# Editing a nanobody against a DRTGG domain-containing protein

The target, a DRTGG domain-containing protein from Eubacteriales: MTIKEMMETLGLRLAAGPEGMLDREITGVYCCDLISHAMAKLDSGNVWITVHTNLNVVAVASLTDAACVVVPENIEIEEQSINRANEKQVLMLSSDKTAAELSFEMISRIRKAE

The starting nanobody, numbered sequentially along its chain: QVQLQESGGGLVQAGGSLRLSCAASGNTSGILFRGWYRQAPGKEREFVAGIIDLEDPIYADSVKGRFTISRDNAKNTVYLQMNSLKPEDTAVYYCAVLERRKGGSRDREYYWGQGTQVTVSS

Co-folded model of the target and the binder:
């Protein structure tokens, strides 16, 4: 399942990053708001679901080679993070759904496609 | 395989400054992140600041604008300049590195220094 397919299925909105990266395959989902855990546990190609919207999120997503970051509940993403994500080619998506709902929907779809 | 040596802690009055140092030795080619965490009594260890790769500094919201992390590549040392210190900054400060495990694994592991006490009096 690609990021583009997931966006279309769940109605996620592109907030930052190049549209050319939307064809990337998703390898898993990680939902956590602790920077130390995200740095240690994210695998390449994971979707990272987090309520954090600052520059740290962009740096960690780049470090771990995350497929994208998904911000739940229409939480506003800081303008400087959008700018940095564009510079670093990090995809950031926004959703009106909760982190729990996003986690369930994404994990269910990834496991059905296996 | 990486060894960490911390220095620079101490007692300072509120509004004051301290500079922490962490020198890394051994094989540093696998290091993905270098930084600082802190732990106050009765609290969990929390992220303070770090550098991802060579140039991407990241900061906890509580220290942003007051603390500055920097690196001396020649000495394999990271520094934490702590300005405008508050009593809430009182904690043991730990140097940390995140290292890629050998063998091409994507697994990552933290290594920690011994910690240095920072005490900010009101």

All structures and binding outcomes here come from computed predictions of the complex, not from measurements.

1. What do I52V and Y110F do together? The variant ranks worse, so the starting design remains the parent sequence. The binder's Ile52, in CDR2, rests against the target's helical Ala59, Val60 and Leu63, while Tyr110, in CDR3, lies on target Ser36 and Ala40. Only a methyl and a hydroxyl are removed, yet no reliable pose emerges, and neither edit can be singled out.

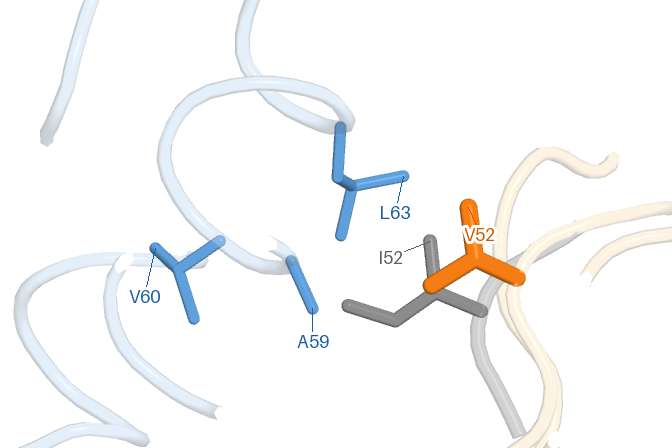
I52V is shown near target Ala59, Val60 and Leu63, with the old side chain gray, the new one orange and target residues blue. Dashes in these pictures mark polar contacts in a single prediction; only those that persist from model to model count as bonds in the text.

2. How do L32F, R108S and Y110F fare? They are disfavored by the calculation and dropped. In the parent sequence, Leu32 of CDR1 grazes target Leu63, and binder Arg108 of CDR3 hydrogen-bonds to the backbone of target Met39 and Leu42. Serine is probably too short to reach that backbone, though three edits and an uncertain pose leave the cause open.

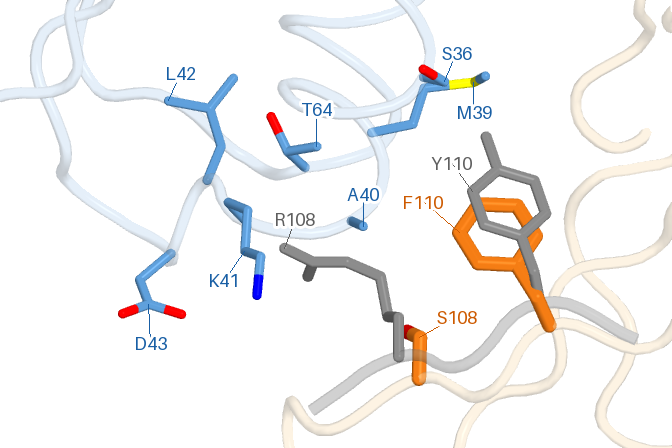
R108S and Y110F are laid onto the parent's pose beside target Ser36, Met39, Ala40 and Leu42.

3. What about I58T, R108P and Y110L? This variant comes out behind in the prediction, with no dependable placement. Threonine offers less nonpolar surface where binder Ile58, in CDR2, meets target Asn56. Proline cannot donate arginine's hydrogen bonds, and leucine replaces the ring lying on target Ser36 and Ala40. Any of these changes might contribute.

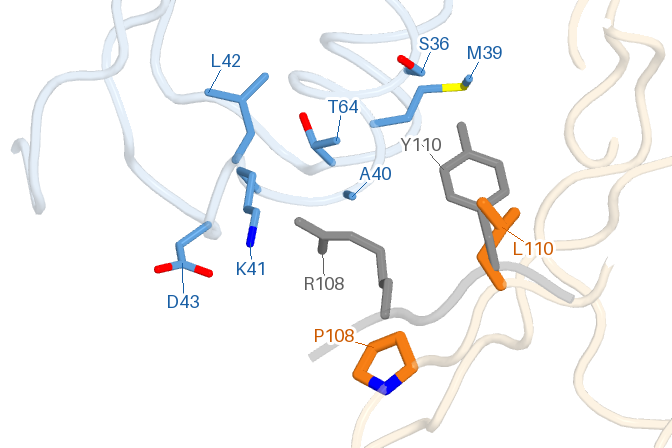
R108P and Y110L are overlaid on the parent's pose near target Ser36, Met39, Ala40 and Leu42.

4. What does R108Y do alone? It is predicted to be harmful, and the model cannot settle on a pose. Arginine carries charged hydrogen-bond donors on a flexible arm. A stiff, neutral tyrosine presumably cannot reach the backbone of target Met39 and Leu42 in the same way.

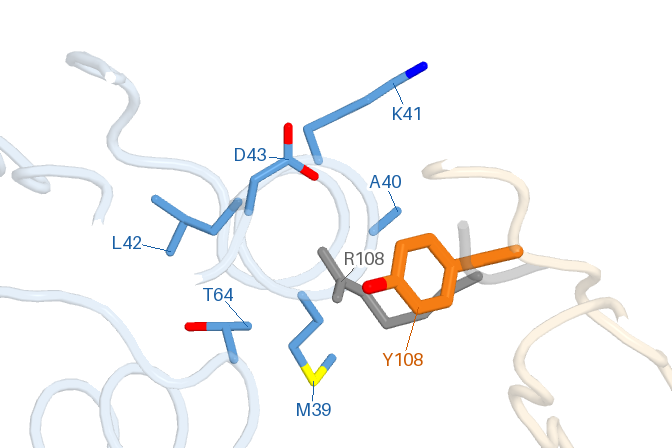
R108Y is placed on the parent's pose beside target Met39 through Asp43 and Thr64.

5. How does I52T affect the design? It ranks better, and the variant becomes the parent sequence. Binder Thr52 keeps isoleucine's contact with target Leu63 but gives up Ala59 and Val60. Meanwhile, binder Ile58 picks up target Ala59, and binder Arg108 reaches target Thr64. The smaller, more polar side chain may let the rest of the interface seat more closely.

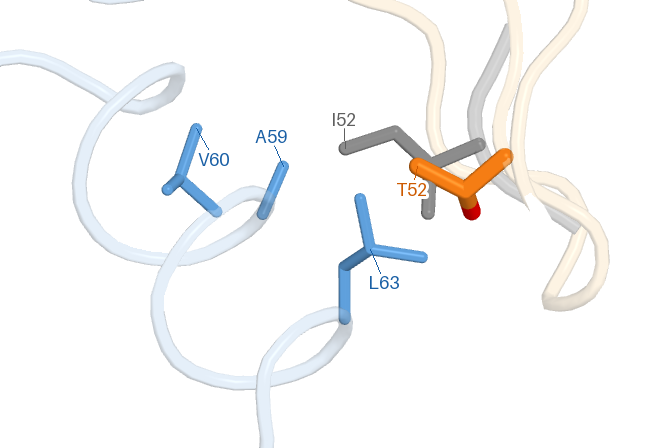
I52T is shown with target Ala59, Val60 and Leu63.

6. What happens with R108F? The variant is much less likely to bind, by the model, and has no trustworthy pose. Phenylalanine's side chain cannot hydrogen-bond to the backbone of target Met39 and Leu42. Together with the tyrosine result, this suggests that the site, where a target helix gives way to a loop, prefers a flexible, positive donor to an aromatic ring.

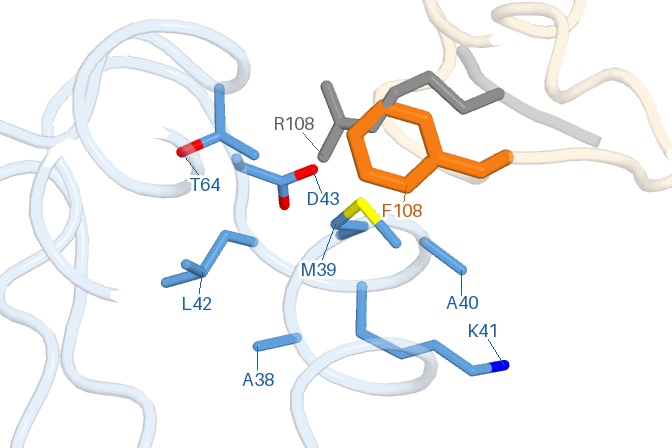
R108F is laid onto the parent's pose near target Met39, Leu42 and Thr64.

7. Where do T52F, D56H and S105H leave the design? It comes out behind in the prediction, its pose unresolved. A large ring replaces binder Thr52 against target Leu63, and histidine removes the negative charge that pairs binder Asp56, in CDR2, with target Lys88. Binder Ser105, in CDR3, only brushes target Asp43, so the CDR2 edits seem the likelier causes.

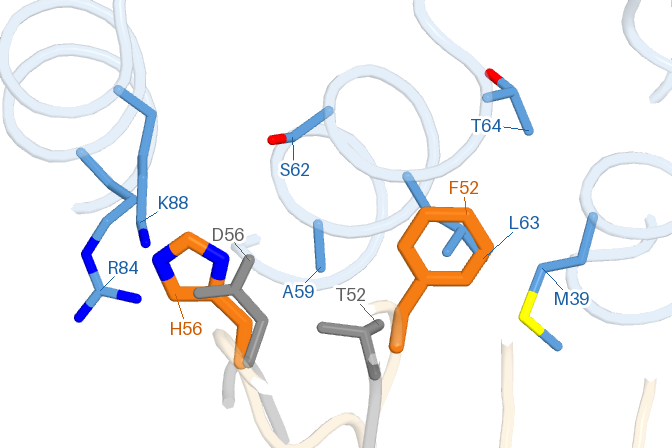
D56H and T52F are overlaid on the parent's pose near target Ala59, Leu63, Arg84 and Lys88.

8. What is the effect of D56N? It is disfavored by the calculation, which finds no convincing pose. Binder Asp56 touches target Ala59 and forms a salt bridge with target Lys88. Asparagine has nearly the same shape but is neutral, which points to charge as the useful feature.

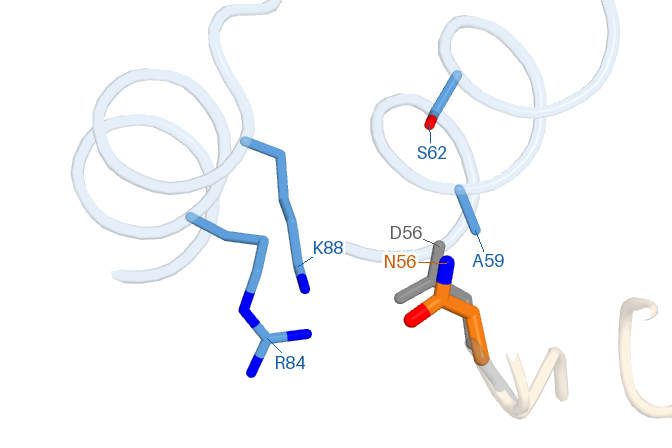
D56N is shown with target Ala59, Ser62, Arg84 and Lys88.

9. How do L32Y, T52W and Y110I compare with the parent sequence? They rank far worse, and the binder cannot be placed reliably. Tyrosine and tryptophan both add bulk near target Leu63 and may crowd it. Isoleucine also lacks the ring and hydroxyl of binder Tyr110, which in the parent hydrogen-bonds to the backbone of target Ser36 and leans on Ala40.

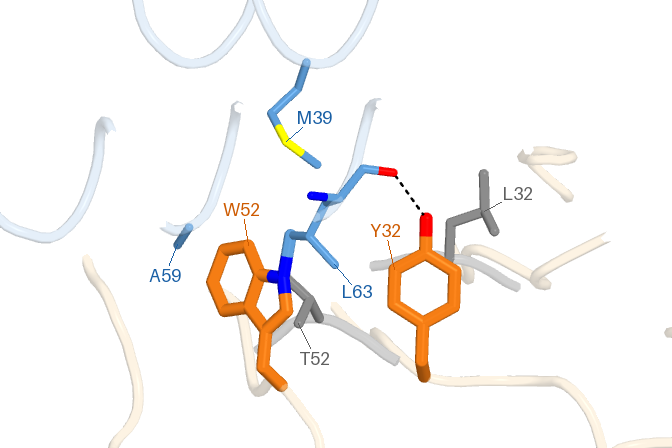
T52W and L32Y are shown near target Met39, Ala59 and Leu63.

10. What follows from F33V, R106Q and Y110N? The set is predicted to be very harmful and yields no clear pose. It removes the ring of binder Phe33, in CDR1, from target Met39, and that of binder Tyr110 from target Ala40. Lost packing is a plausible reason, since binder Arg106, in CDR3, has no lasting contact to lose.

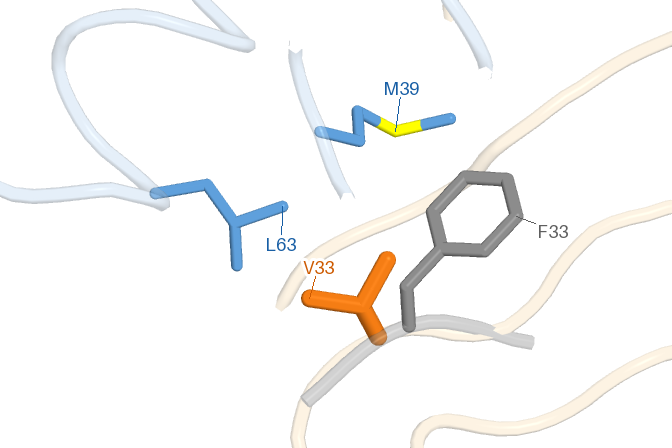
F33V is placed on the parent's pose beside target Met39 and Leu63.

11. What do R106K and E109R bring? They are predicted to be harmless but no real help, so the parent sequence stays. Binder Lys106 touches target Asp43, where arginine had no stable partner, while binder position 109 makes no consistent contact either way. A new contact does not necessarily improve the ranking.

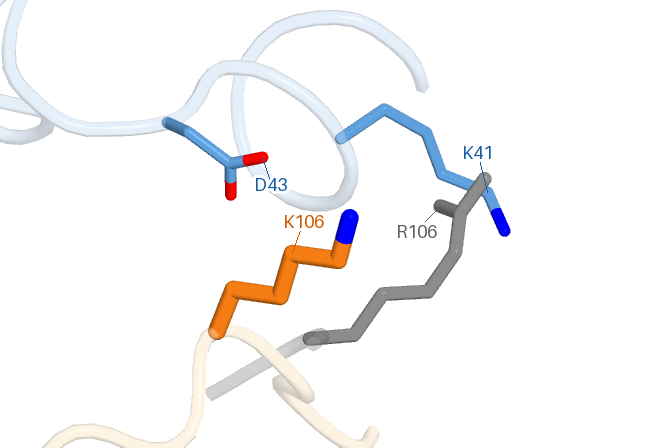
R106K is shown with target Lys41 and Asp43.

12. How does the model treat D56Y, I58T and R106D? It strongly disfavors them and leaves the pose in doubt. Tyrosine cannot keep the salt bridge to target Lys88, and threonine trims the side chain resting on target Asn56 and Ala59. The binder's new Asp106 might also repel target Asp43, but these effects cannot be separated.

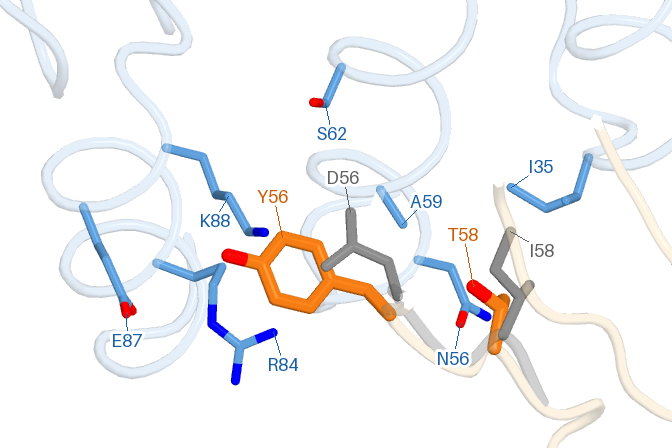
I58T and D56Y are laid onto the parent's pose near target Asn56, Ala59, Arg84 and Lys88.

13. What does T52S do? It ranks worse. Without threonine's methyl, binder Ser52 only skims target Leu63, and the pose shifts. Binder Phe33 gains target Leu63, while the framework's Tyr37 trades target Ser36 for Ala40 and a hydrogen bond to the Met39 backbone. Binder Asp56 loses both target Ala59 and the Lys88 salt bridge, suggesting that the methyl helps hold CDR2 in place.

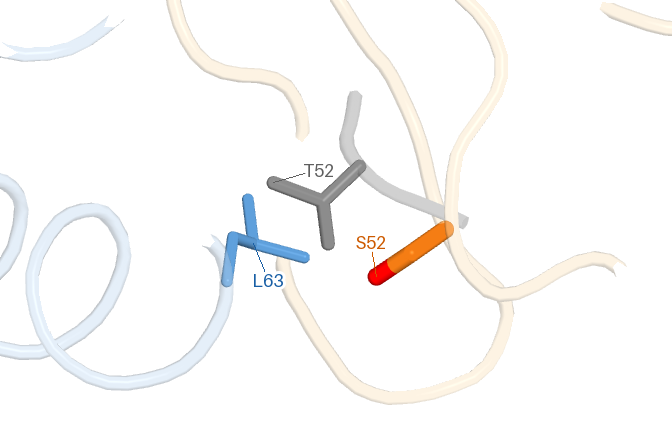
T52S is shown beside target Leu63.

14. And D56T, R106I and Y110H? The variant falls far behind in the prediction, without a settled pose. Threonine removes the charge facing target Lys88, and histidine puts a smaller, more polar ring by target Ser36 and Ala40. The result agrees with D56N, although the two CDR3 edits may share responsibility.

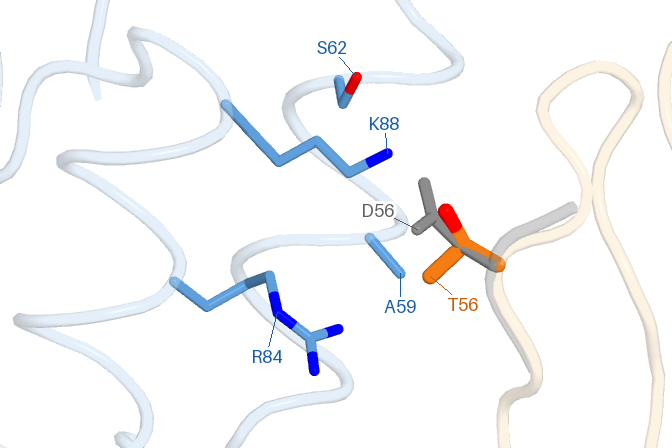
D56T is overlaid on the parent's pose with target Ala59, Ser62, Arg84 and Lys88.

15. What comes of I58L with R108K? The pair is strongly favored by the calculation, and both edits enter the parent sequence. Binder Leu58 still lies on target Asn56 and Ala59. Binder Lys108 preserves the hydrogen bonds to the backbone of target Met39 and Leu42, and rests on Ala40 instead of Thr64. Lysine fits the apparent preference for a flexible, positive donor, but such similar contacts do not explain the size of the gain or which edit supplies it.

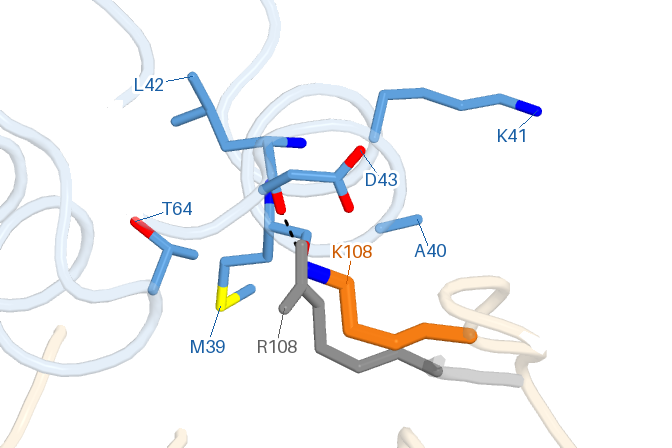
R108K is shown near target Met39, Ala40, Leu42 and Thr64.

16. How does D56S fare? It is predicted to be very harmful and is discarded. In the current parent sequence, Asp56 touches target Ala59 and forms salt bridges with both Arg84 and Lys88. The short, neutral serine holds none of them. Binder Tyr110 gains a contact with target Ala40, apparently too little to compensate.

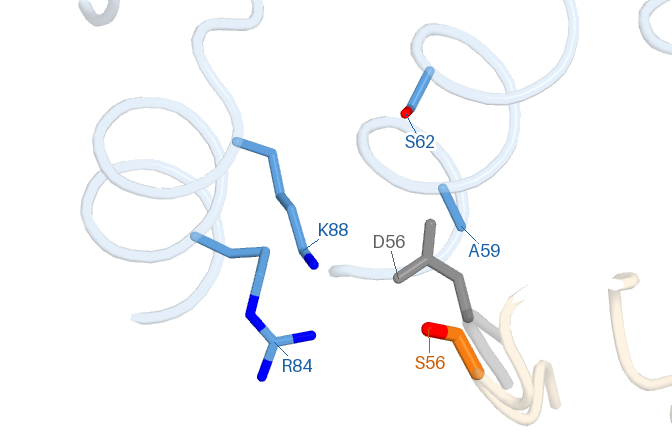
D56S is shown with target Ala59, Ser62, Arg84 and Lys88.

17. What do F33Y, E55G and Y110F do together? The variant comes out ahead in the prediction, and all three edits are kept. Binder Tyr33 retains the packing against target Met39, and binder position 55, in CDR2, has no persistent contact before or after. Binder Phe110 gives up the hydrogen bond to target Ser36 but lies against Ser36 and Ala40, so the hydroxyl seems dispensable here. Y110F also appears in two disfavored variants, and no single edit can be credited.

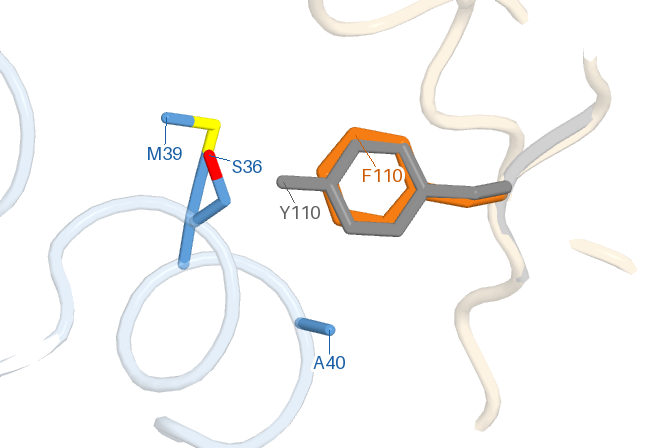
Y110F is shown with target Ser36, Met39 and Ala40.

The best design overall ranks far better than the start and carries F33Y, I52T, E55G, I58L, R108K and Y110F: QVQLQESGGGLVQAGGSLRLSCAASGNTSGILYRGWYRQAPGKEREFVAGITDLGDPLYADSVKGRFTISRDNAKNTVYLQMNSLKPEDTAVYYCAVLERRKGGSRDKEFYWGQGTQVTVSS

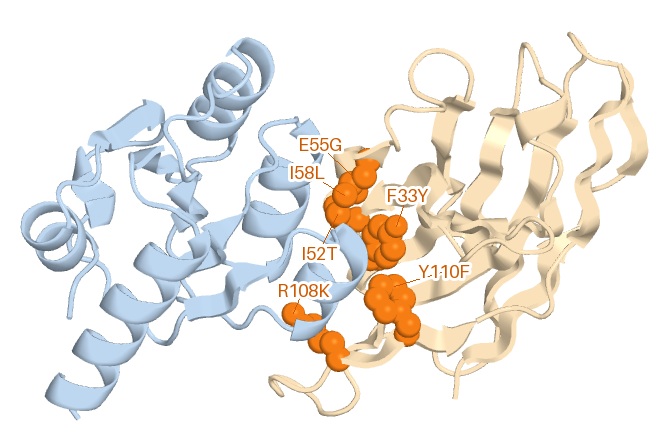
The whole final complex is shown with the target pale blue, the binder pale orange and the side chains that differ from the start as orange spheres.

The predictions favor a binder with two charged anchors: aspartate at 56, facing target Lys88, and a flexible, positive donor at 108, lysine in the best design, reaching the backbone of target Met39 and Leu42. They favor threonine at binder position 52 against target Leu63, and an aliphatic residue such as leucine at 58 against target Asn56 and Ala59. The best design also keeps aromatic rings at 33, over target Met39, and at 110, over target Ser36 and Ala40, though positions 33, 58 and 110 are never edited alone. Unedited binder residues add support: Tyr37 hydrogen-bonds to target Ser36, Tyr59 makes a backbone hydrogen bond with target Asn56, Leu54 meets target Ser62, and Leu98 lies on target Met39 and Ala40.

The clearest things to avoid in the binder, by the model, are a neutral residue at 56, an aromatic ring at 108 and serine at 52. Bulky rings at 52 and nonaromatic residues at 110 also look unfavorable, but that evidence comes only from combined edits.